Reading the interface of a nanobody against a DUF2384 protein

Our starting design is a nanobody that sits against a DUF2384 domain-containing protein from Verrucomicrobiae, mainly through CDR3, with CDR2 alongside. Every structure and outcome here is a computed prediction, untested by experiment.

Target sequence: MKYRSDSSFVHQVRSNAVTGPSDRLREGTDVSEPSAVIARIREGMPMAEFDALAIWLELPDERLAPLLGISRATLHRRRKSGHLESPESERIVRFARLMGRAVEVLGDEPSAREWLRTPAVAFRGESPLSFADTEVGAREVEYLLGRLEHGVFS

Starting nanobody: EVQLVESGGGLVQPGGSLRLSCAASGFTISDDAMSWVRQAPGKGLEWIGRINYGGSTDYNPSLKSLVTISRDNSKNTLYLQMNSLRAEDTATYYCARLALLYGGGLIDARWYWGQGTTVTVSS

Structure prediction before any mutation:
């Protein structure tokens, strides 16, 4: 079944990161109502969202799955069922939002990918994506992006 | 290596227009997102807008109707067109680039700023 891009969380965040940076004075890059996002997480997102995020980050499955807490065996099971579990879906939302924020701050997708995937001075040699594997770490990455956005780190 | 040099500031009457320039060296302006930022006397920095890698532009909503950002890739120069200027637009205007730097296998993000050019809107 074809997954419509206007109903895809990852595709919507990606689209808004390119077209709506003038709205960044509003919180983050979330394009869905919070209640709708919560419902999608609780229900479990379709595997199409995993694929959309992998494409957007330009990460192969074996690199993205561990960030979502998915083993190789579990990934095969998810592809058969067609749906992610709730904790995995929450991480889809987290990383899509971080990527969208990075695009807004750095100005283009290649720079955002590079920054998110590369071991960073700011995170003592962890990449921003790896550092964001906890909710606390994700908030720190988002905080740094907000500070960079306003030029406080020259 | 990287240098940004603003010009075109000066005294302008309320309701007037002004175009600021930012000459870039040490990198190709079309390869990066470029921003304009201003600082009114005694105030903090205010983001004006950005031109993205592909040429699309994003603006501070409060300034959107008054400003236009463009670039001339052949001159490696960024522009800020300002119209309908008001006294509150008096500020030092900076062009800026958020650059990614690599060293020792680690990435860092660093702002490069020009020296600024001063615009005074006064009758």
């Amino acid at each position: 079944m074809k997954y419509r891009s206007d109903s895809s969380f990852v595709h919507q965040v990606r689209s808004n990161a390119v077209t709506g940076p003038s709205d960044r004075l509003r919180e983050g890059t979330d394009v869905s109502e919070p209640s709708a996002v919560i419902a999608r997480i609780r229900e479990g997102m379709p595997m199409a969202e995993f694929d959309a995020l992998a494409i957007w980050l330009e990460l192969p499955d074996e690199r993205l799955a561990p960030l979502l807490g998915i083993s190789r065996a579990t990934l095969h099971r998810r592809r058969k069922s067609g749906h992610l579990e709730s904790p995995e879906s929450e991480r889809i939302v987290r990383f899509a939002r971080l990527m969208g924020r990075a695009v807004e701050v750095l100005g283009d997708e290649p720079s955002a990918r590079e920054w998110l995937r590369t071991p960073a001075v700011a995170f003592r040699g962890e990449s921003p994506l790896s550092f964001a594997d906890t909710e606390v770490g994700a908030r720190e990455v988002e905080y740094l992006l907000g500070r960079l956005e306003h030029g406080v780190f020259s | 290596e990287v240098q940004l040099v603003e010009s075109g500031g000066g005294l302008v009457q309320p309701g007037g227009s002004l175009r600021l320039s930012c000459a870039a060296s040490g990198f190709t302006i079309s390869d990066d997102a470029m921003s304009w930022v201003r600082q009114a006397p005694g105030k903090g920095l205010e983001w004006i807008g950005r031109i993205n890698y592909g040429g699309s532009t994003d603006y501070n909503p409060s300034l959107k109707s008054l400003v236009t950002i463009s670039r001339d890739n052949s001159k490696n120069t960024l522009y800020l067109q300002m119209n309908s200027l008001r006294a509150e637009d008096t500020a030092t205007y900076y062009c800026a680039r958020l650059a990614l730097l690599y060293g020792g296998g680690l990435i860092d993000a660093r702002w490069y700023w020009g020296q600024g050019t001063t615009v005074t809107v006064s009758s």

Numbering runs sequentially along each chain, without an antibody scheme. In CDR3, Ile107 lies against target Glu114, Trp115, Thr118 and Ala120, and its backbone hydrogen-bonds to those of target Pro119 and Val121. Binder Leu98 and Leu100 rest on the target's helices, while binder Trp111 hydrogen-bonds to the backbone of target Leu148. From CDR2, Arg50 reaches the backbone of target Glu104, and binder Asp58 meets target Pro21. This design is our first reference, the best so far, against which a candidate is judged.

Q: Are Y59Q and R110W predicted to help or hurt binding?

A: They hurt badly. Neither binder Tyr59 in CDR2 nor Arg110 in CDR3 steadily touches the target, yet the candidate has no reliable pose. The contacts do not explain this.

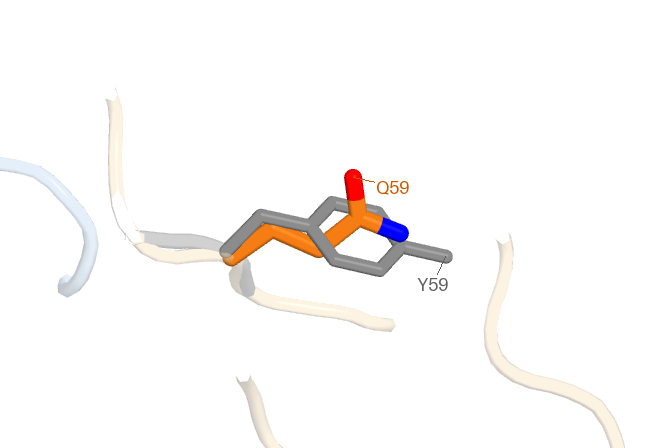
Y59Q on the reference pose, with the old side chain gray and the new orange; target residues, blue in the close-ups, are too distant to draw here. The close-ups each come from a single predicted structure, whose polar contacts are dashed; a bond that most other predictions lack is treated as absent in the text.

Q: Would you classify L100H with W111Y as affinity-enhancing, affinity-reducing or neutral in the model?

A: Strongly affinity-reducing, it predicts, with no settled placement. In the reference, binder Leu100 lies against target Ser111, Glu114 and Trp115, and binder Trp111 covers target Leu148 and Gly151. A more polar histidine and a smaller ring may cover these surfaces less well.

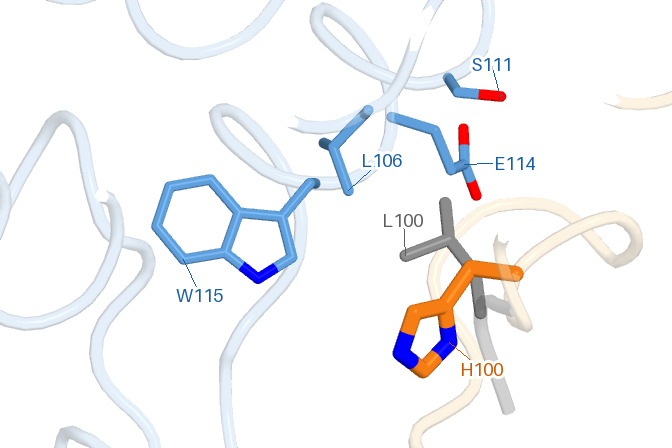
L100H overlaid on the reference pose, beside target Leu106, Ser111, Glu114 and Trp115.

Q: Do R50Y, D58F and L98F make this a weaker predicted binder?

A: Yes, far weaker, and its position becomes uncertain. The edits remove the arginine that bonds to target Glu104, the aspartate beside target Pro21, and the leucine against target Val105, Leu106 and Leu148. Three rigid rings may not fit there.

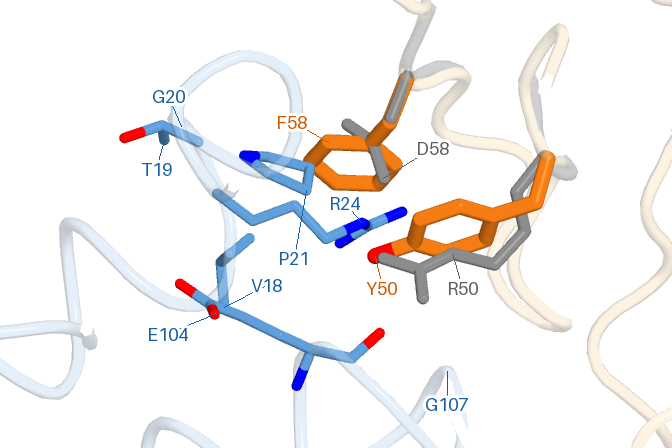
R50Y and D58F on the reference pose, near target Pro21, Arg24 and Glu104.

Q: In your opinion, do L106G and I107L push the computed affinity up or down?

A: Far down, with no dependable pose. Glycine removes the side chain that rests on target Pro119 and Val121, and leucine moves the branch point at binder position 107. Either could unsettle the backbone pairing with this target loop.

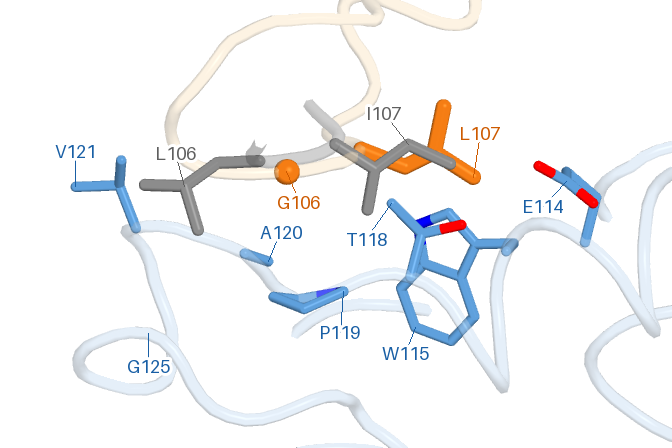
L106G and I107L beside target Trp115, Pro119 and Val121.

Q: Should we expect A99R with I107L to help or hurt?

A: It hurts greatly, leaving no convincing modelled complex. Binder Ala99 has no steady target contact, but a long, charged arginine could disturb its neighbours in CDR3. I107L again accompanies a loss, although we have not seen it alone.

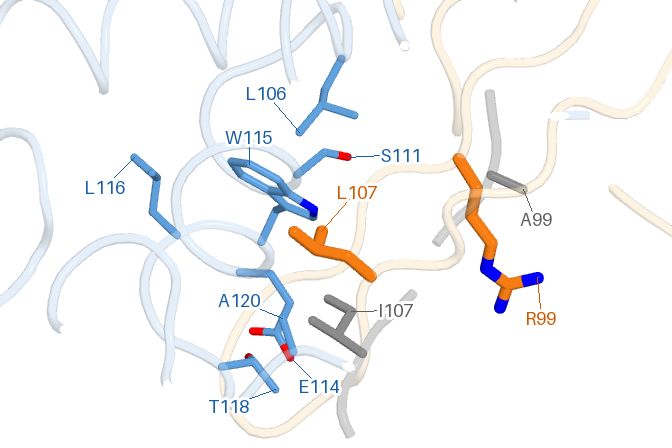
A99R and I107L on the reference pose, near target Glu114, Trp115 and Thr118.

Q: Is D108I with W111V predicted to be affinity-enhancing, affinity-reducing or neutral?

A: Affinity-reducing in the model, with the pose unresolved. Binder Asp108 touches target Val121 in the reference, so isoleucine is chemically plausible there. Valine, however, offers neither tryptophan's broad face nor its side-chain hydrogen bond to target Leu148, which may account for the loss.

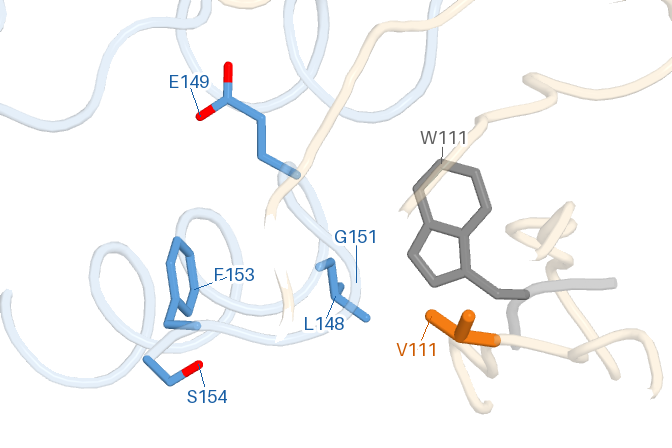
W111V beside target Leu148, Gly151 and Phe153.

Q: Do D58W, L98W and D108W weaken the modelled binding?

A: Yes, severely, and no trustworthy pose emerges. The original side chains already meet the target, at its Pro21, its Val105 patch and its Val121 respectively. Tryptophans probably need more room than these sites offer.

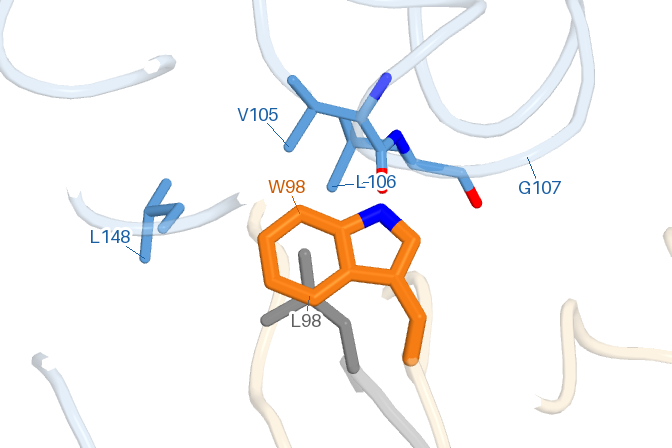
L98W laid onto the reference pose, by target Val105, Leu106 and Leu148.

Q: Which way do you think R50Y, D58I and W111F move the predicted affinity?

A: Sharply down, with no clear docking position. Arginine and tryptophan can both donate hydrogen bonds to backbone oxygens, here at target Glu104 and Leu148. Phenylalanine's ring cannot, and tyrosine has a different reach. That may be the cost, though the isoleucine near target Pro21 could contribute.

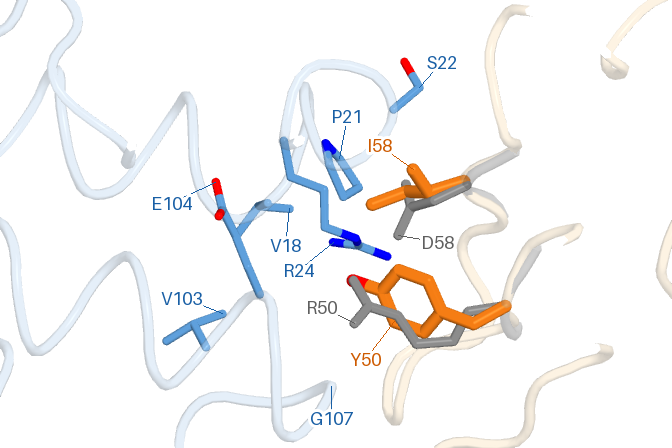
R50Y and D58I on the reference pose, near target Pro21, Arg24 and Glu104.

Q: Do A33L and G103P help or hurt in the model?

A: They help, and this candidate becomes the reference. In CDR1, Ala33 grazes target Leu106 and Gly107, and leucine extends that light touch to target Val105. In CDR3, Pro103 brushes target Val121, where glycine has no steady contact. Binder Asn52 gains a hydrogen bond to the backbone of target Gly107, and binder Leu106 reaches target Gly125, though binder Leu98 and Leu100 lose some packing. Better filling, a stiffer loop or both could be responsible.

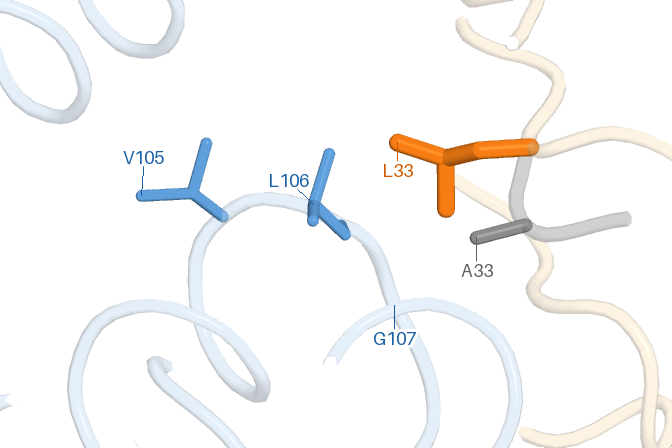
A33L beside target Val105, Leu106 and Gly107.

Q: How would you classify the predicted effect of Y53I with G54N: enhancing, reducing or neutral?

A: Enhancing, and both edits join the reference. Binder Tyr53 presses against target Asp108, whereas isoleucine only skims it and target Ser111. Binder position 54 makes no lasting contact either way. Binder Asn52 loses its hydrogen bond, but binder Arg50 is no longer close to target Arg24, so reduced repulsion between positive charges may contribute.

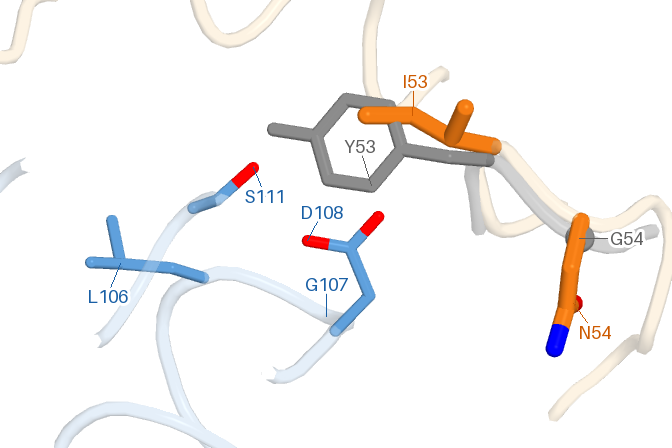
Y53I and G54N near target Gly107, Asp108 and Ser111.

Q: Do I53S, Y102R and D108E make the nanobody a weaker predicted binder?

A: No, a stronger one, and all three carry forward into the reference. Binder Tyr102 hydrogen-bonds to target Glu114; arginine keeps the packing there and forms a salt bridge. Binder Ser53 still grazes target Asp108, binder Glu108 keeps the contact with target Val121, and framework Val37 now meets target Val152. The charge pair is an appealing explanation, but no candidate isolates it.

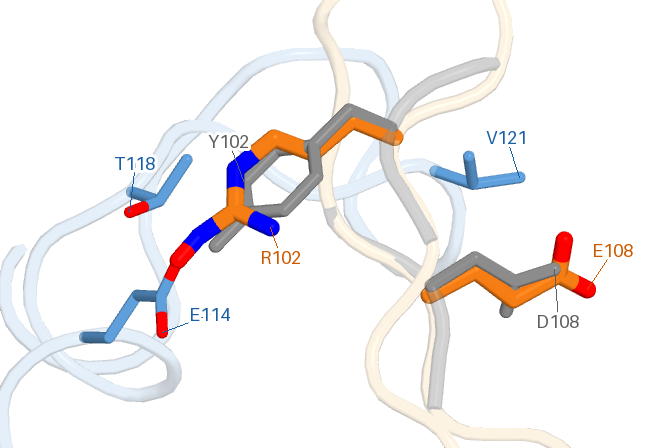
Y102R and D108E with target Glu114, Thr118 and Val121.

Q: What is your view: do S53R, L100T and W111Y raise or lower the expected affinity?

A: They lower it greatly. Binder Arg53 gains a hydrogen bond to target Ser111 and a salt bridge to target Glu114, and binder Tyr111 preserves the bond to target Leu148. But binder Thr100 gives up leucine's packing against target Ser111 and only brushes target Leu106 and Trp115. The pose shifts, and binder Leu45, Asp58 and Leu98 lose contacts. The new polar bonds apparently cannot repay that lost packing.

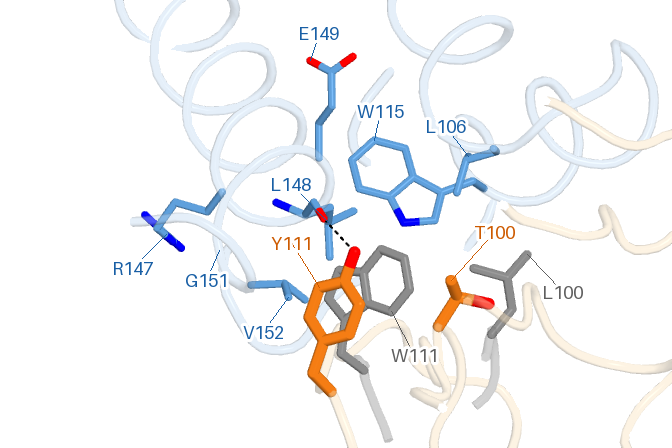
W111Y and L100T with target Leu106, Trp115, Leu148 and Val152.

Q: Do L33F and L106M help or hurt the computed binding?

A: They hurt a great deal. Binder Phe33 spreads from target Leu106 onto its neighbours Val105 and Gly107, while binder Met106 keeps target Pro119 through Val121 but loses Gly125. Binder Ser53 gains a hydrogen bond to target Asp108, yet framework Val37 and Leu45 leave target Val152 and Ser154. Extra bulk in one place may loosen the fit elsewhere.

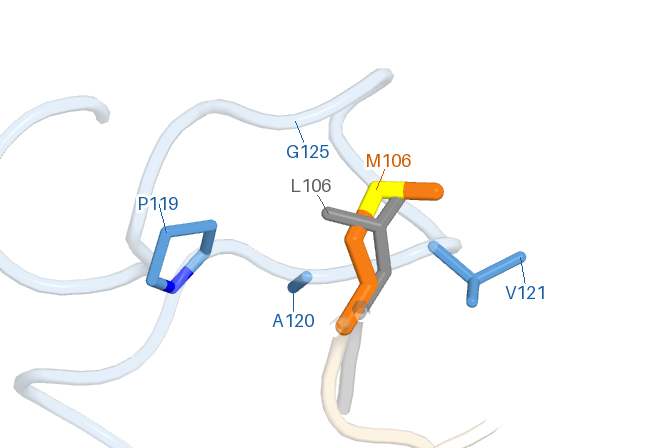
L106M against target Pro119, Ala120, Val121 and Gly125.

Q: Enhancing, reducing or neutral: where do D58L, L98F and G105L fall for predicted affinity?

A: Heavily reducing, with no well-defined pose. In the reference, binder Asp58 meets target Pro21, binder Leu98 meets target Leu106, and binder Gly105 skims target Thr118 and Pro119. Crowding is plausible, as is the loss of a turn that glycine permits.

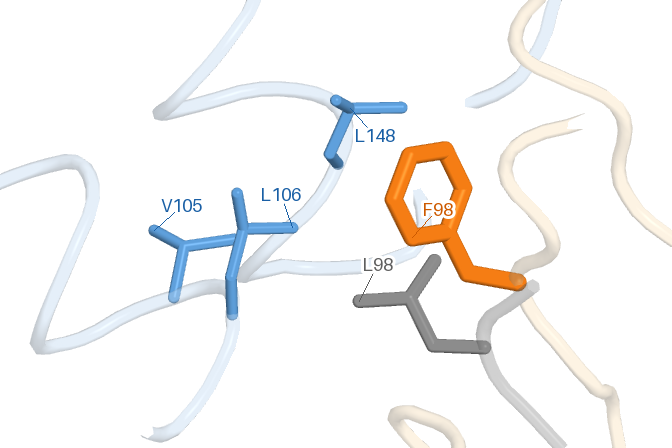
L98F beside target Val105, Leu106 and Leu148.

Q: Is binding expected to be weaker with L33A and P103R?

A: Yes, weaker. Alanine only grazes target Leu106, where leucine sits snugly, and arginine loses proline's light touch on target Val121. Binder Ser53 and Leu100 gain contacts, but those to target Gly125, Val152 and Ser154 from binder Leu106, Val37 and Leu45 disappear. This supports the binder's Leu33 and Pro103 as a pair without separating them.

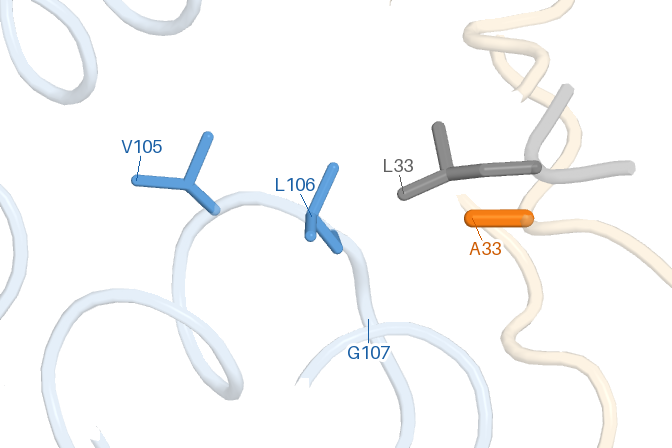
L33A beside target Val105, Leu106 and Gly107.

Q: Would you say R50N and L106D push the modelled affinity up or down?

A: Steeply down, and the nanobody cannot be placed reliably. Asparagine is probably too short to replace arginine's bond to target Glu104. Aspartate brings a charge to where binder Leu106 covers the nonpolar target residues Pro119, Ala120 and Val121.

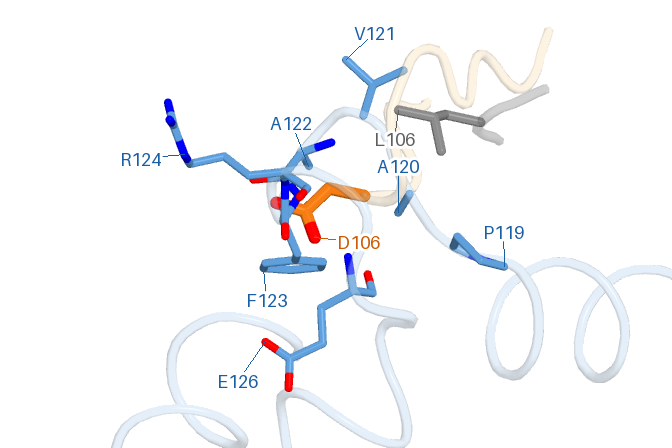
L106D on the reference pose, near target Pro119, Ala120 and Val121.

Q: Are L33I, D58G and L100I predicted to help or hurt?

A: They hurt severely, leaving the pose in doubt. The replaced residues touch target Leu106, Pro21 and Ser111 respectively. Isoleucine branches closer to the backbone than leucine and may fit differently, while glycine removes a side chain altogether.

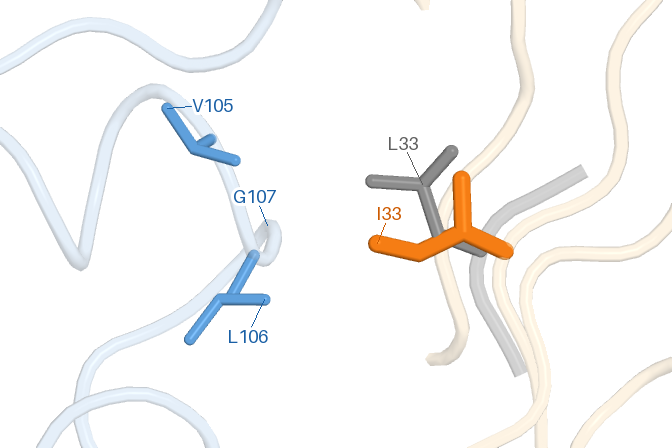
L33I beside target Val105, Leu106 and Gly107.

The best design overall is therefore the reference carrying A33L, Y53S, G54N, Y102R, G103P and D108E. It ranks far above the start, with a confidently predicted interface.

Final nanobody: EVQLVESGGGLVQPGGSLRLSCAASGFTISDDLMSWVRQAPGKGLEWIGRINSNGSTDYNPSLKSLVTISRDNSKNTLYLQMNSLRAEDTATYYCARLALLRPGGLIEARWYWGQGTTVTVSS

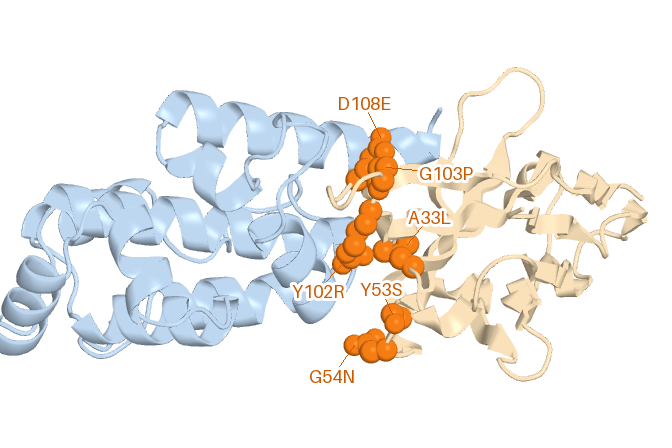
The whole final complex, with the target pale blue, the binder pale orange and side chains that differ from the start as orange spheres.

What does this target want? Since the edits come in groups, single-position preferences are inferences. The predictions favor a nonpolar CDR3 core: binder Leu106 and Ile107 along the target loop from Pro119 to Val121, binder Leu98, Leu100 and Ala109 on the helices, and binder Trp111 bonded to the backbone of target Leu148. Framework Val37, Leu45, Trp47 and Trp113 gather around the target's C-terminal end.

Around that core, they favor a binder with leucine at 33, proline at 103, a small serine at 53, and aspartate at 58 beside target Pro21. Arginine suits binder positions 50 and 102, facing the backbone of target Glu104 and the charge of target Glu114. They disfavor combinations that put aromatic rings at binder positions 33 or 98, bring polar residues to 100 or 106, or replace the binder's Arg50, Asp58, Ile107 or Trp111. Even swaps between leucine and isoleucine deserve caution, because shape appears to matter here as well as hydrophobicity.